Nanobody variants against a bacterial tRNA-specific adenosine deaminase

A tryptophan on a helix near the N terminus is the most distinctive residue of this site, which also takes in neighboring loops and strands. The target is the tRNA-specific adenosine deaminase of Gammaproteobacteria, and the binder is a nanobody. All structures and binding effects here are computed, and none has been checked by experiment.

Target sequence: MYEIENVDTIWMRHAIALAAHAEIIGEISVGAVLIQNGKLISYGWNSSIICHDPSAHAEIVALRTGGKVLGNYRLLGTTLYVTLEPCMMCIGAIIHARVYRLVCGAKNSKTEQRSWLKNTLRHPMNNHHVFLTTGVLEKECAYQLNKFFKRQRKT

Starting nanobody: EVQLVESGGGLVQPGGSLRLSCAASGFDFSVYIMSWVRQAPGKGLEWVATISGLFDTTDYVDSVKGRFTISRDNAKKSLYLQMNSLRAEDTAVYYCAKVSTEGGKYIARYRGQGTLVTVSS

Predicted complex (target, then binder):
């Protein structure tokens, strides 16, 4: 057997491909995949506009589907890959779902998002703590997102 | 029980090509990352290439980039490695591996005997 150190990159590329699908259908270019024990459990892309659902972020879609697949609202031992650092709503959902590890691509464009993300996940009042990895294919994820916002300003 | 059966190895001259195959059974093939790893004579295992299940999401060790192409057919539960522009340093036993988590780490676990690729004049 062989320990593979670049699997995070592979799953993030999968999430990037899902984000490209979101862009094609007029959504913000964010994709997510949910993994448990090396198995792809579920995935999602941003669907807020098409579903008329302000909560239908890529993370939320992946978590909802993951709950159905696993038969449990607690998604123990899972890793969630997302192309953009999650918002406050999605962080709450991730913690509530008992996700083991969160892996993020691009920073949110705000300067304090990285510190806020880390502090929120580690907050002493949380009843569950999520391991955080950031910066996986960060430039690729950021380019994809910036391309979407550039097109929105021109159209 | 997971079974992985490699084939397609052989003797080729430098610059030649080979296509390796791996027949998988005993697990839900389409939802797992699959890899090729290799072991040159007298050396440890080296990761070669990895592919995810849904899209052409791949990654390669730098020494084979542009020469090797990993692919899969989920309907046939088969993994492939197209090897072009082969070099002497590609000589190794090639193993098909399923990627899973053990002790919080991603592990490529091979089960087959592998297939020998020899690149020699």
């Amino acid at each position: 057997m062989y320990e593979i150190e670049n699997v995070d990159t592979i799953w993030m590329r999968h999430a990037i491909a899902l984000a490209a699908h979101a862009e094609i259908i007029g959504e913000i270019s964010v994709g997510a995949v949910l993994i448990q024990n090396g198995k792809l459990i579920s995935y999602g892309w941003n669907s807020s506009i098409i579903c008329h659902d302000p909560s239908a972020h890529a993370e939320i879609v992946a978590l909802r589907t993951g709950g159905k697949v696993l038969g449990n609202y607690r998604l123990l031992g899972t890793t969630l890959y997302v192309t953009l650092e999650p918002c406050m709503m999605c962080i709450g959902a991730i913690i509530h779902a008992r996700v083991y590890r969160l892996v993020c691509g691009a920073k949110n464009s705000k300067t304090e998002q990285r510190s806020w993300l880390k502090n929120t996940l580690r907050h002493p009042m949380n009843n569950h703590h999520v391991f955080l990895t950031t910066g996986v294919l960060e430039k690729e994820c950021a380019y994809q997102l910036n391309k979407f916002f550039k097109r929105q300003r021109k159209t | 029980e997971v079974q992985l059966v490699e084939s397609g190895g052989g003797l080729v001259q430098p610059g030649g090509s080979l296509r390796l195959s791996c027949a998988a059974s005993g697990f839900d093939f389409s939802v797992y990352i699959m890899s090729w790893v290799r072991q040159a004579p007298g050396k440890g295992l080296e990761w070669v290439a990895t592919i995810s299940g849904l899209f052409d999401t791949t990654d390669y060790v730098d020494s084979v980039k542009g020469r090797f192409t990993i692919s899969r057919d989920n309907a046939k539960k088969s993994l492939y490695l197209q090897m072009n522009s082969l070099r002497a340093e590609d000589t190794a036993v090639y193993y098909c591996a399923k990627v899973s988590t053990e002790g919080g780490k991603y592990i490529a676990r091979y089960r087959g005997q592998g297939t020998l690729v020899t690149v020699s004049s």

Numbering runs sequentially along each chain, with no antibody scheme. Each variant is made from, and compared with, the current lead, initially the starting nanobody.

1. Problem: The starting nanobody has no reliable modeled pose, so the contacts of its CDR3 residue Tyr106 are unknown. What does Y106F do? Solution: It is predicted to diminish binding, and Tyr106 stays. The substitution removes a hydroxyl, but the pose remains too uncertain to show why that matters.

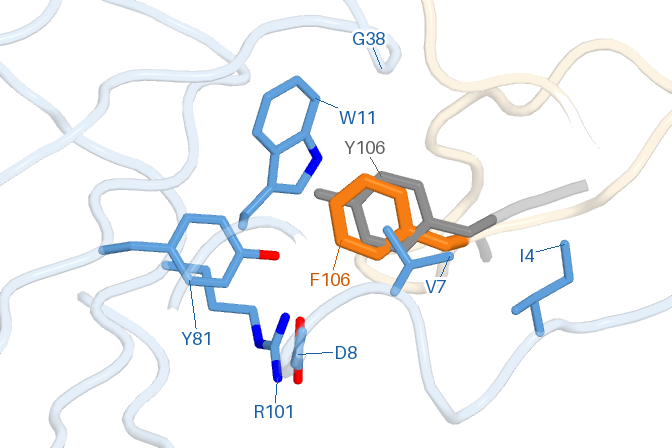
Y106F near target Val7, Trp11 and Tyr81, with the old side chain in gray, the new one in orange and target residues in blue. Here and below, any dashes link polar atoms that lie close in one sampled model; the discussion ignores those that don't recur across predictions.

2. Problem: Binder Ala108 and Arg109, also in CDR3, likewise have no assignable partners. How does A108D/R109V fare? Solution: This variant is predicted to bind more weakly and is dropped. The loop becomes more negative, but no dependable pose emerges to explain the loss.

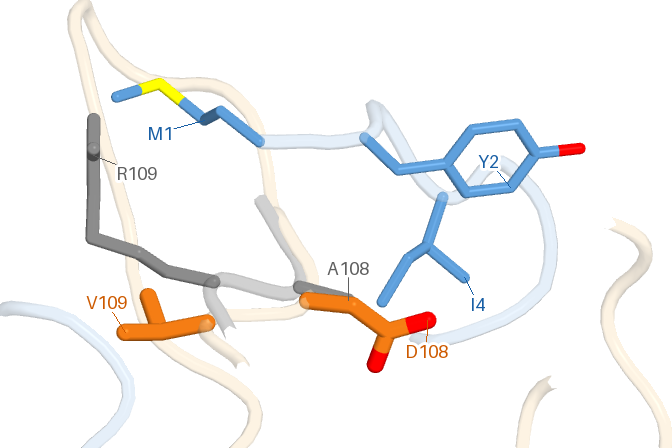
A108D/R109V beside target Met1, Tyr2 and Ile4.

3. Problem: In CDR2, T57I replaces a small polar residue, its contacts still undefined, with a hydrophobic one. What follows? Solution: The substitution is predicted to boost binding greatly, and this variant becomes the current lead. The nanobody now adopts a well-defined pose, with Ile57 against target Arg13 and His14. Isoleucine probably covers the arginine's carbon chain and the histidine ring better than threonine can.

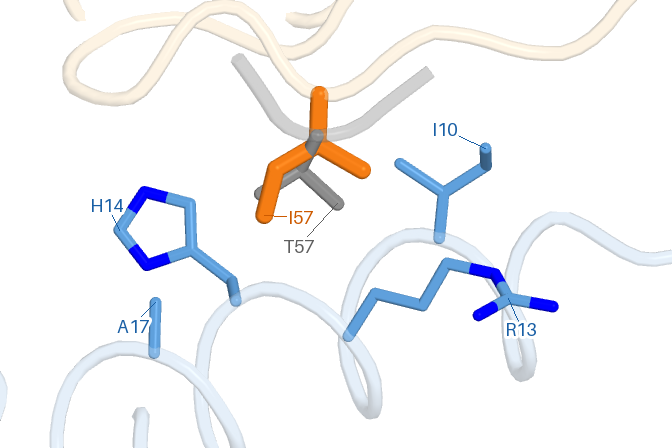
T57I with target Ile10, Arg13, His14 and Ala17.

4. Problem: In CDR2, Phe55 rests on target His14, Ala17 and Leu18, and Ile57 on target Arg13 and His14. What is the effect of F55Y/I57L? Solution: The pair is predicted to diminish binding sharply and is not kept. The pose becomes uncertain again. A hydroxyl may suit the nonpolar patch poorly, or leucine's branching may fit the helix less well; the two effects cannot be separated here.

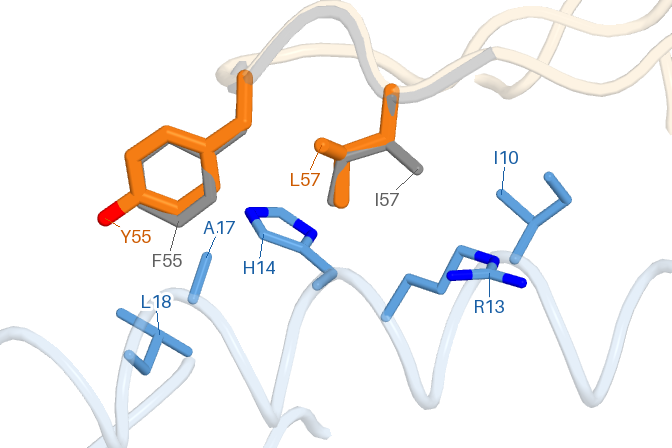
F55Y/I57L alongside target Arg13, His14, Ala17 and Leu18.

5. Problem: Ser52 of CDR2 lies against target His14, while binder Asp59 only grazes target Ile10. What happens with S52W/D59I? Solution: The variant is predicted to bind far more weakly, so the current lead stands. No reliable pose remains. Tryptophan may be too bulky next to the helix, although replacing the aspartate could also contribute.

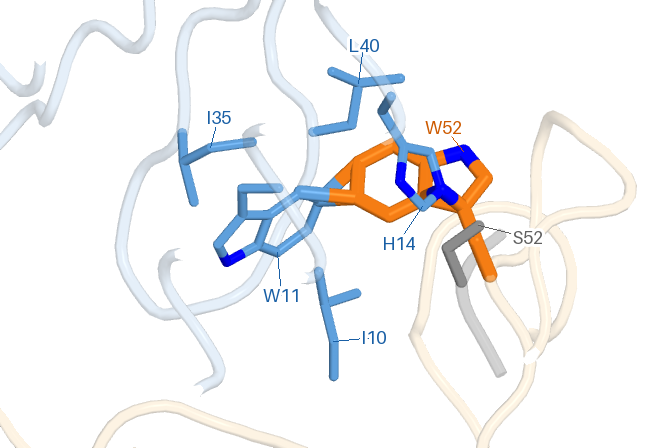
S52W among target Ile10, Trp11, His14, Ile35 and Leu40.

6. Problem: Val31 in CDR1 contacts target Lys39 and shares a backbone hydrogen bond with target Leu40. How does V31S compare? Solution: Predicted to bind much more tightly, this variant becomes the current lead. Ser31 keeps both interactions. Binder Asp28 now meets target Lys39 in a salt bridge and binder Leu54 settles against target His14, while binder Ala108 loses touch with target Ile4. A smaller, polar neighbor plausibly makes it easier for the aspartate and lysine to pair.

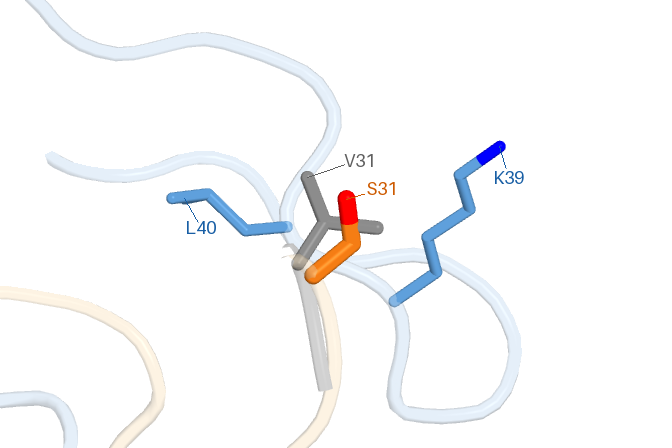
V31S next to target Lys39 and Leu40.

7. Problem: Binder Ser52 still sits against target His14. What does S52H do on its own? Solution: It is predicted to diminish binding greatly, and serine is retained. His52 touches target Ile10, Trp11 and His14 and hydrogen-bonds to the last, but the bond from the binder's Leu54 backbone to His14 disappears. The larger side chain seems to disturb how CDR2 sits on the helix, at a cost its added contacts do not repay.

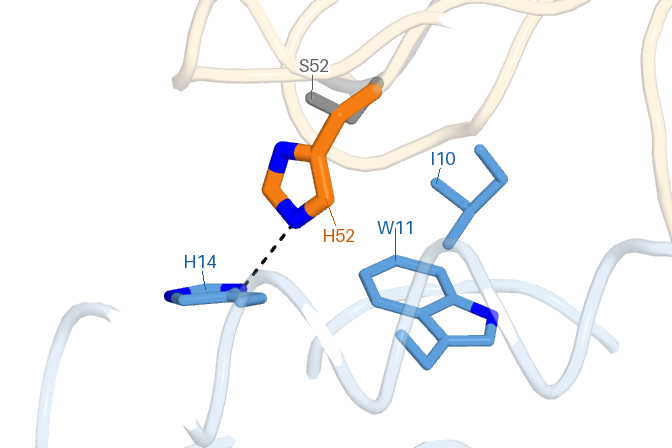
S52H with target Ile10, Trp11 and His14.

8. Problem: In CDR3, Tyr106 pairs its backbone with target Ile4, leans on target Val7 and Trp11, and hydrogen-bonds to target Tyr81. Binder Ile107 lies along target Met1, Tyr2 and Glu3. What comes of Y106L/I107T? Solution: The variant is predicted to bind far more weakly and is set aside. Its placement on the target is unresolved. Losing the ring and hydroxyl at 106 along with nonpolar surface at 107 probably loosens CDR3's hold on the target's N-terminal segment.

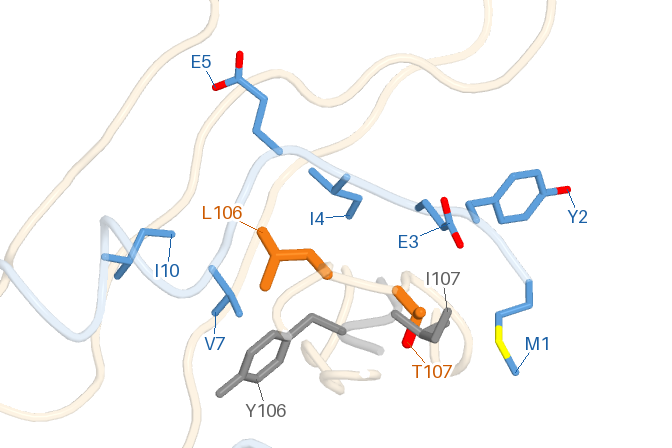
Y106L/I107T near target Met1, Tyr2, Glu3, Ile4 and Val7.

9. Problem: Thr101 of CDR3 touches and hydrogen-bonds to target Asn37, and binder Glu102 just brushes target Met1. What does T101Y/E102V bring? Solution: Predicted binding is essentially unchanged, and neither substitution is carried forward. Tyr101 contacts target Asn37 and Tyr100 without the hydrogen bond, Val102 finds no lasting partner, and binder Ala108 gains packing against target Tyr2. The gains and losses may cancel, or these positions may matter little.

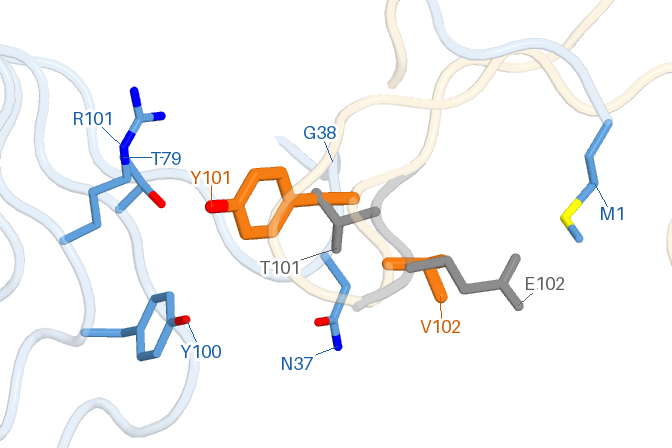
T101Y/E102V with target Met1, Asn37, Gly38 and Tyr100.

10. Problem: The ring of binder Phe55 covers target His14, Ala17 and Leu18. How does F55S fare? Solution: This substitution is predicted to diminish binding severely, so Phe55 stays. Ser55 makes no sustained contact, and the binder's Leu54 backbone loses its hydrogen bond to His14. Target Ile4 also trades contact with binder Val99 for Ala108. The phenyl ring likely anchors CDR2 on a hydrophobic patch that serine cannot cover.

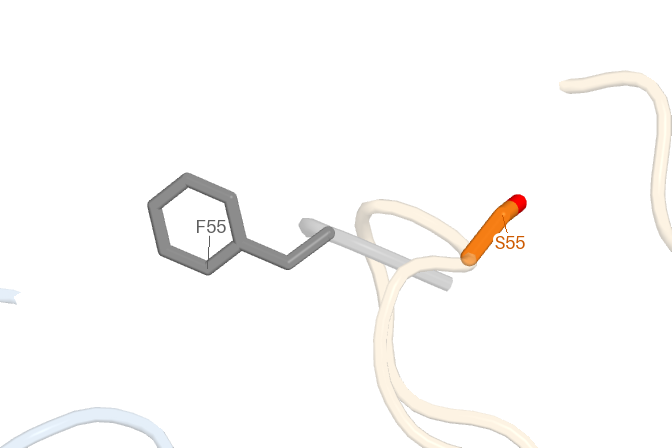
F55S, with the previous binder superimposed on the new pose.

11. Problem: Ala108 in CDR3 forms a backbone-to-backbone hydrogen bond with target Tyr2. What is the effect of A108L? Solution: The variant is predicted to bind about as tightly as the current lead, which keeps alanine. Leu108 preserves the bond and adds packing against target Tyr2 and Ile4. This position appears to contribute mainly through its backbone.

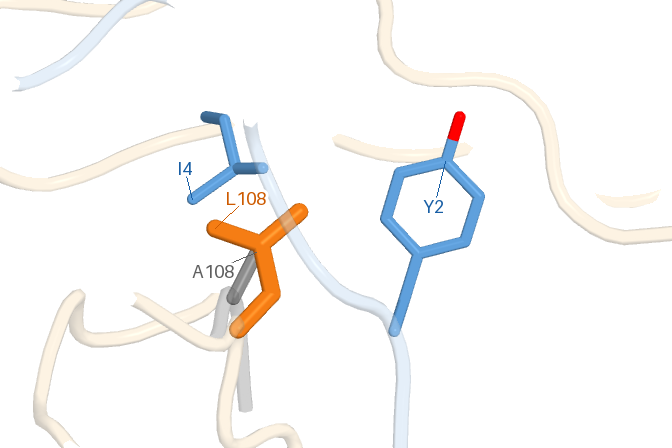
A108L beside target Tyr2 and Ile4.

12. Problem: In CDR2, Ile57 lies on target Arg13 and His14, and Asp59 now hydrogen-bonds to target Asn6. What happens with I57W/D59Q? Solution: Together they are predicted to diminish binding greatly, and both are discarded. Trp57 touches the same residues as isoleucine, while Gln59 meets target Ile10 and lacks the bond to Asn6. Target Ile4 again exchanges binder Val99 for Ala108. Excess bulk at 57, the missing hydrogen bond, or both could be responsible.

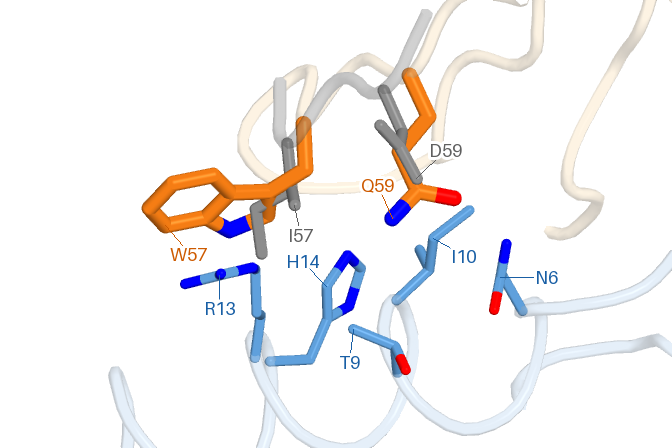
I57W/D59Q with target Asn6, Ile10, Arg13 and His14.

13. Problem: In CDR3, Val99 contacts target Ile4 and Val7, and Ile107 contacts target Met1, Tyr2 and Glu3. How does V99I/I107V compare? Solution: Predicted binding stays about level, and the current lead is retained. Both new residues keep the same partners. These positions seem to tolerate small size changes among branched hydrophobic residues, though opposing effects could be hidden in the pair.

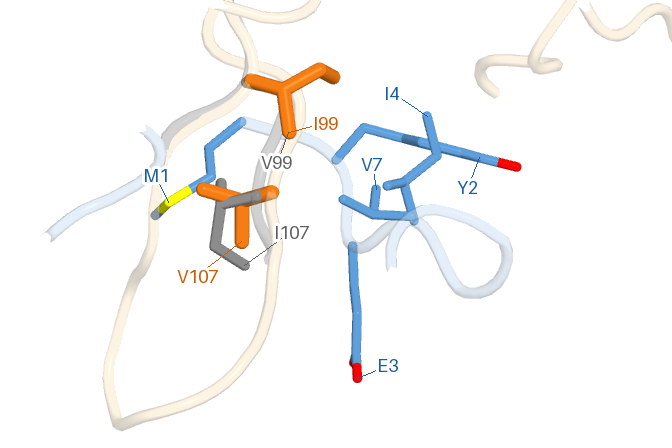
V99I/I107V along target Met1, Tyr2, Glu3, Ile4 and Val7.

14. Problem: Ile33 of CDR1 sits against target Ile10 and Trp11, while Ser100 of CDR3 skims target Asn37 and Gly38. What does I33L/S100L do? Solution: It is predicted to boost binding, and both substitutions enter the current lead. Each leucine keeps its predecessor's contacts, and binder Ala108 regains packing with target Ile4. These contacts do not clearly explain the gain, and neither substitution can be credited alone.

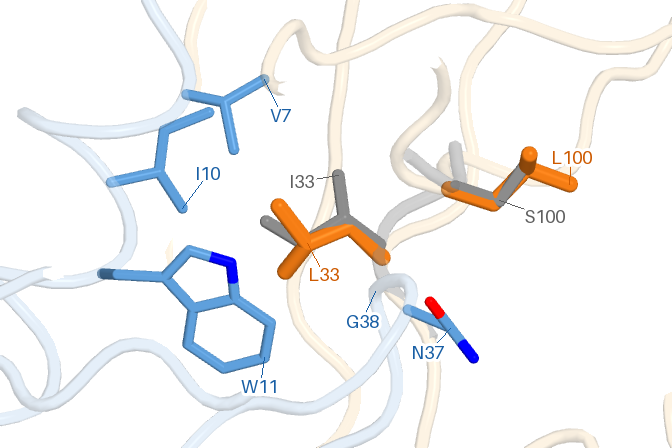
I33L/S100L near target Ile10, Trp11, Asn37 and Gly38.

15. Problem: Binder Ile107 now rests on target Met1 and Tyr2. What follows from I107T alone? Solution: The variant is predicted to bind more weakly, so isoleucine remains. Thr107 touches both residues and target Glu3 as well. Since the similarly sized valine is tolerated in variant 13, the cost probably comes from threonine's polarity.

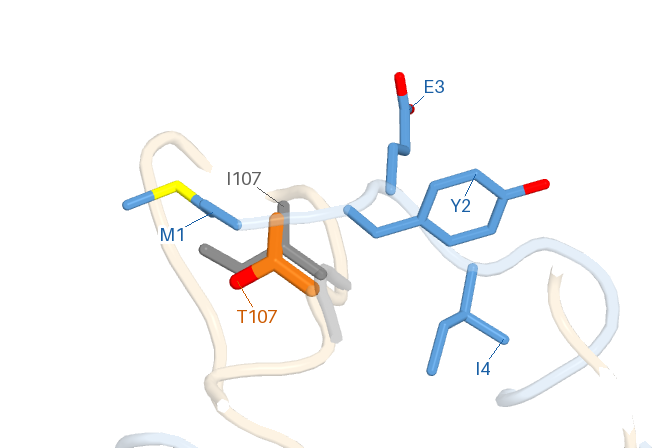
I107T with target Met1, Tyr2, Glu3 and Ile4.

16. Problem: Binder Tyr106 still contacts target Val7 and Trp11, with hydrogen bonds to target Tyr81 and the Ile4 backbone. What does Y106F do in this setting? Solution: It is predicted to diminish binding and is not adopted. Phe106 keeps the backbone bond and Val7 contact and reaches target Asp8, but loses Trp11 and the bond to Tyr81. The hydroxyl likely both supplies that bond and holds the ring against the tryptophan.

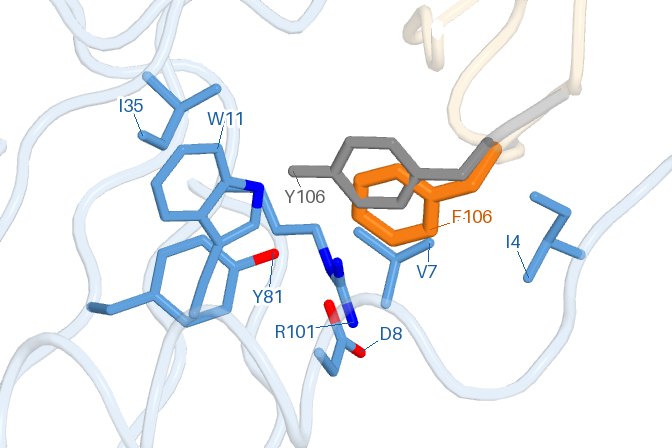
Y106F among target Ile4, Val7, Asp8, Trp11 and Tyr81.

The best design overall is variant 14, which carries V31S/I33L/T57I/S100L and is predicted to bind far more tightly than the start, with a confidently modeled interface.

Final sequence: EVQLVESGGGLVQPGGSLRLSCAASGFDFSSYLMSWVRQAPGKGLEWVATISGLFDITDYVDSVKGRFTISRDNAKKSLYLQMNSLRAEDTAVYYCAKVLTEGGKYIARYRGQGTLVTVSS

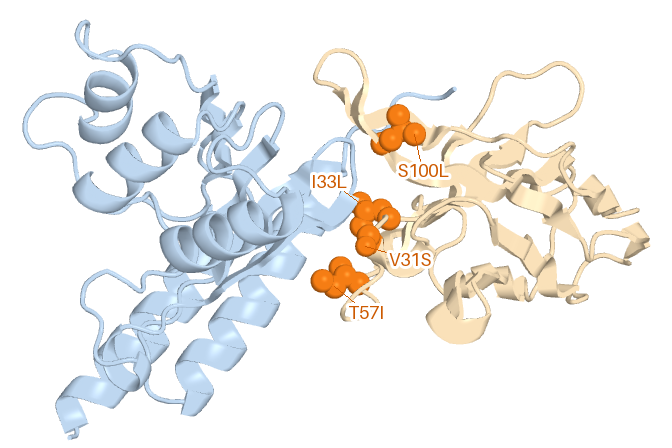
The whole final complex, with the target in pale blue, the binder in pale orange and side chains that differ from the start as orange spheres.

Along the target helix from Arg13 to Leu18, the predictions favor closely fitting hydrophobic residues in CDR2, namely Phe55 and Ile57. They also favor a small Ser52, with the binder's Leu54 backbone bonded to target His14. In CDR1 they favor a small, polar Ser31, with Asp28 paired to target Lys39. Binder Leu33, on target Ile10 and Trp11, is favored together with Leu100, though their separate contributions are unknown.

At the target's N terminus, the models favor CDR3 backbone hydrogen bonds from positions 106 and 108, a tyrosine at 106 that reaches target Trp11 and Tyr81, and a branched nonpolar residue at 107. Framework Leu45 and Trp47 add contact with target Tyr2. Binder positions 99, 101, 102 and 108 appear to allow some variation. The predictions argue against bulk at 52, small polar residues at 55, 57 or 107, and removing the hydroxyl at 106. Extra contacts alone do not ensure tighter predicted binding, especially when an existing hydrogen bond is lost.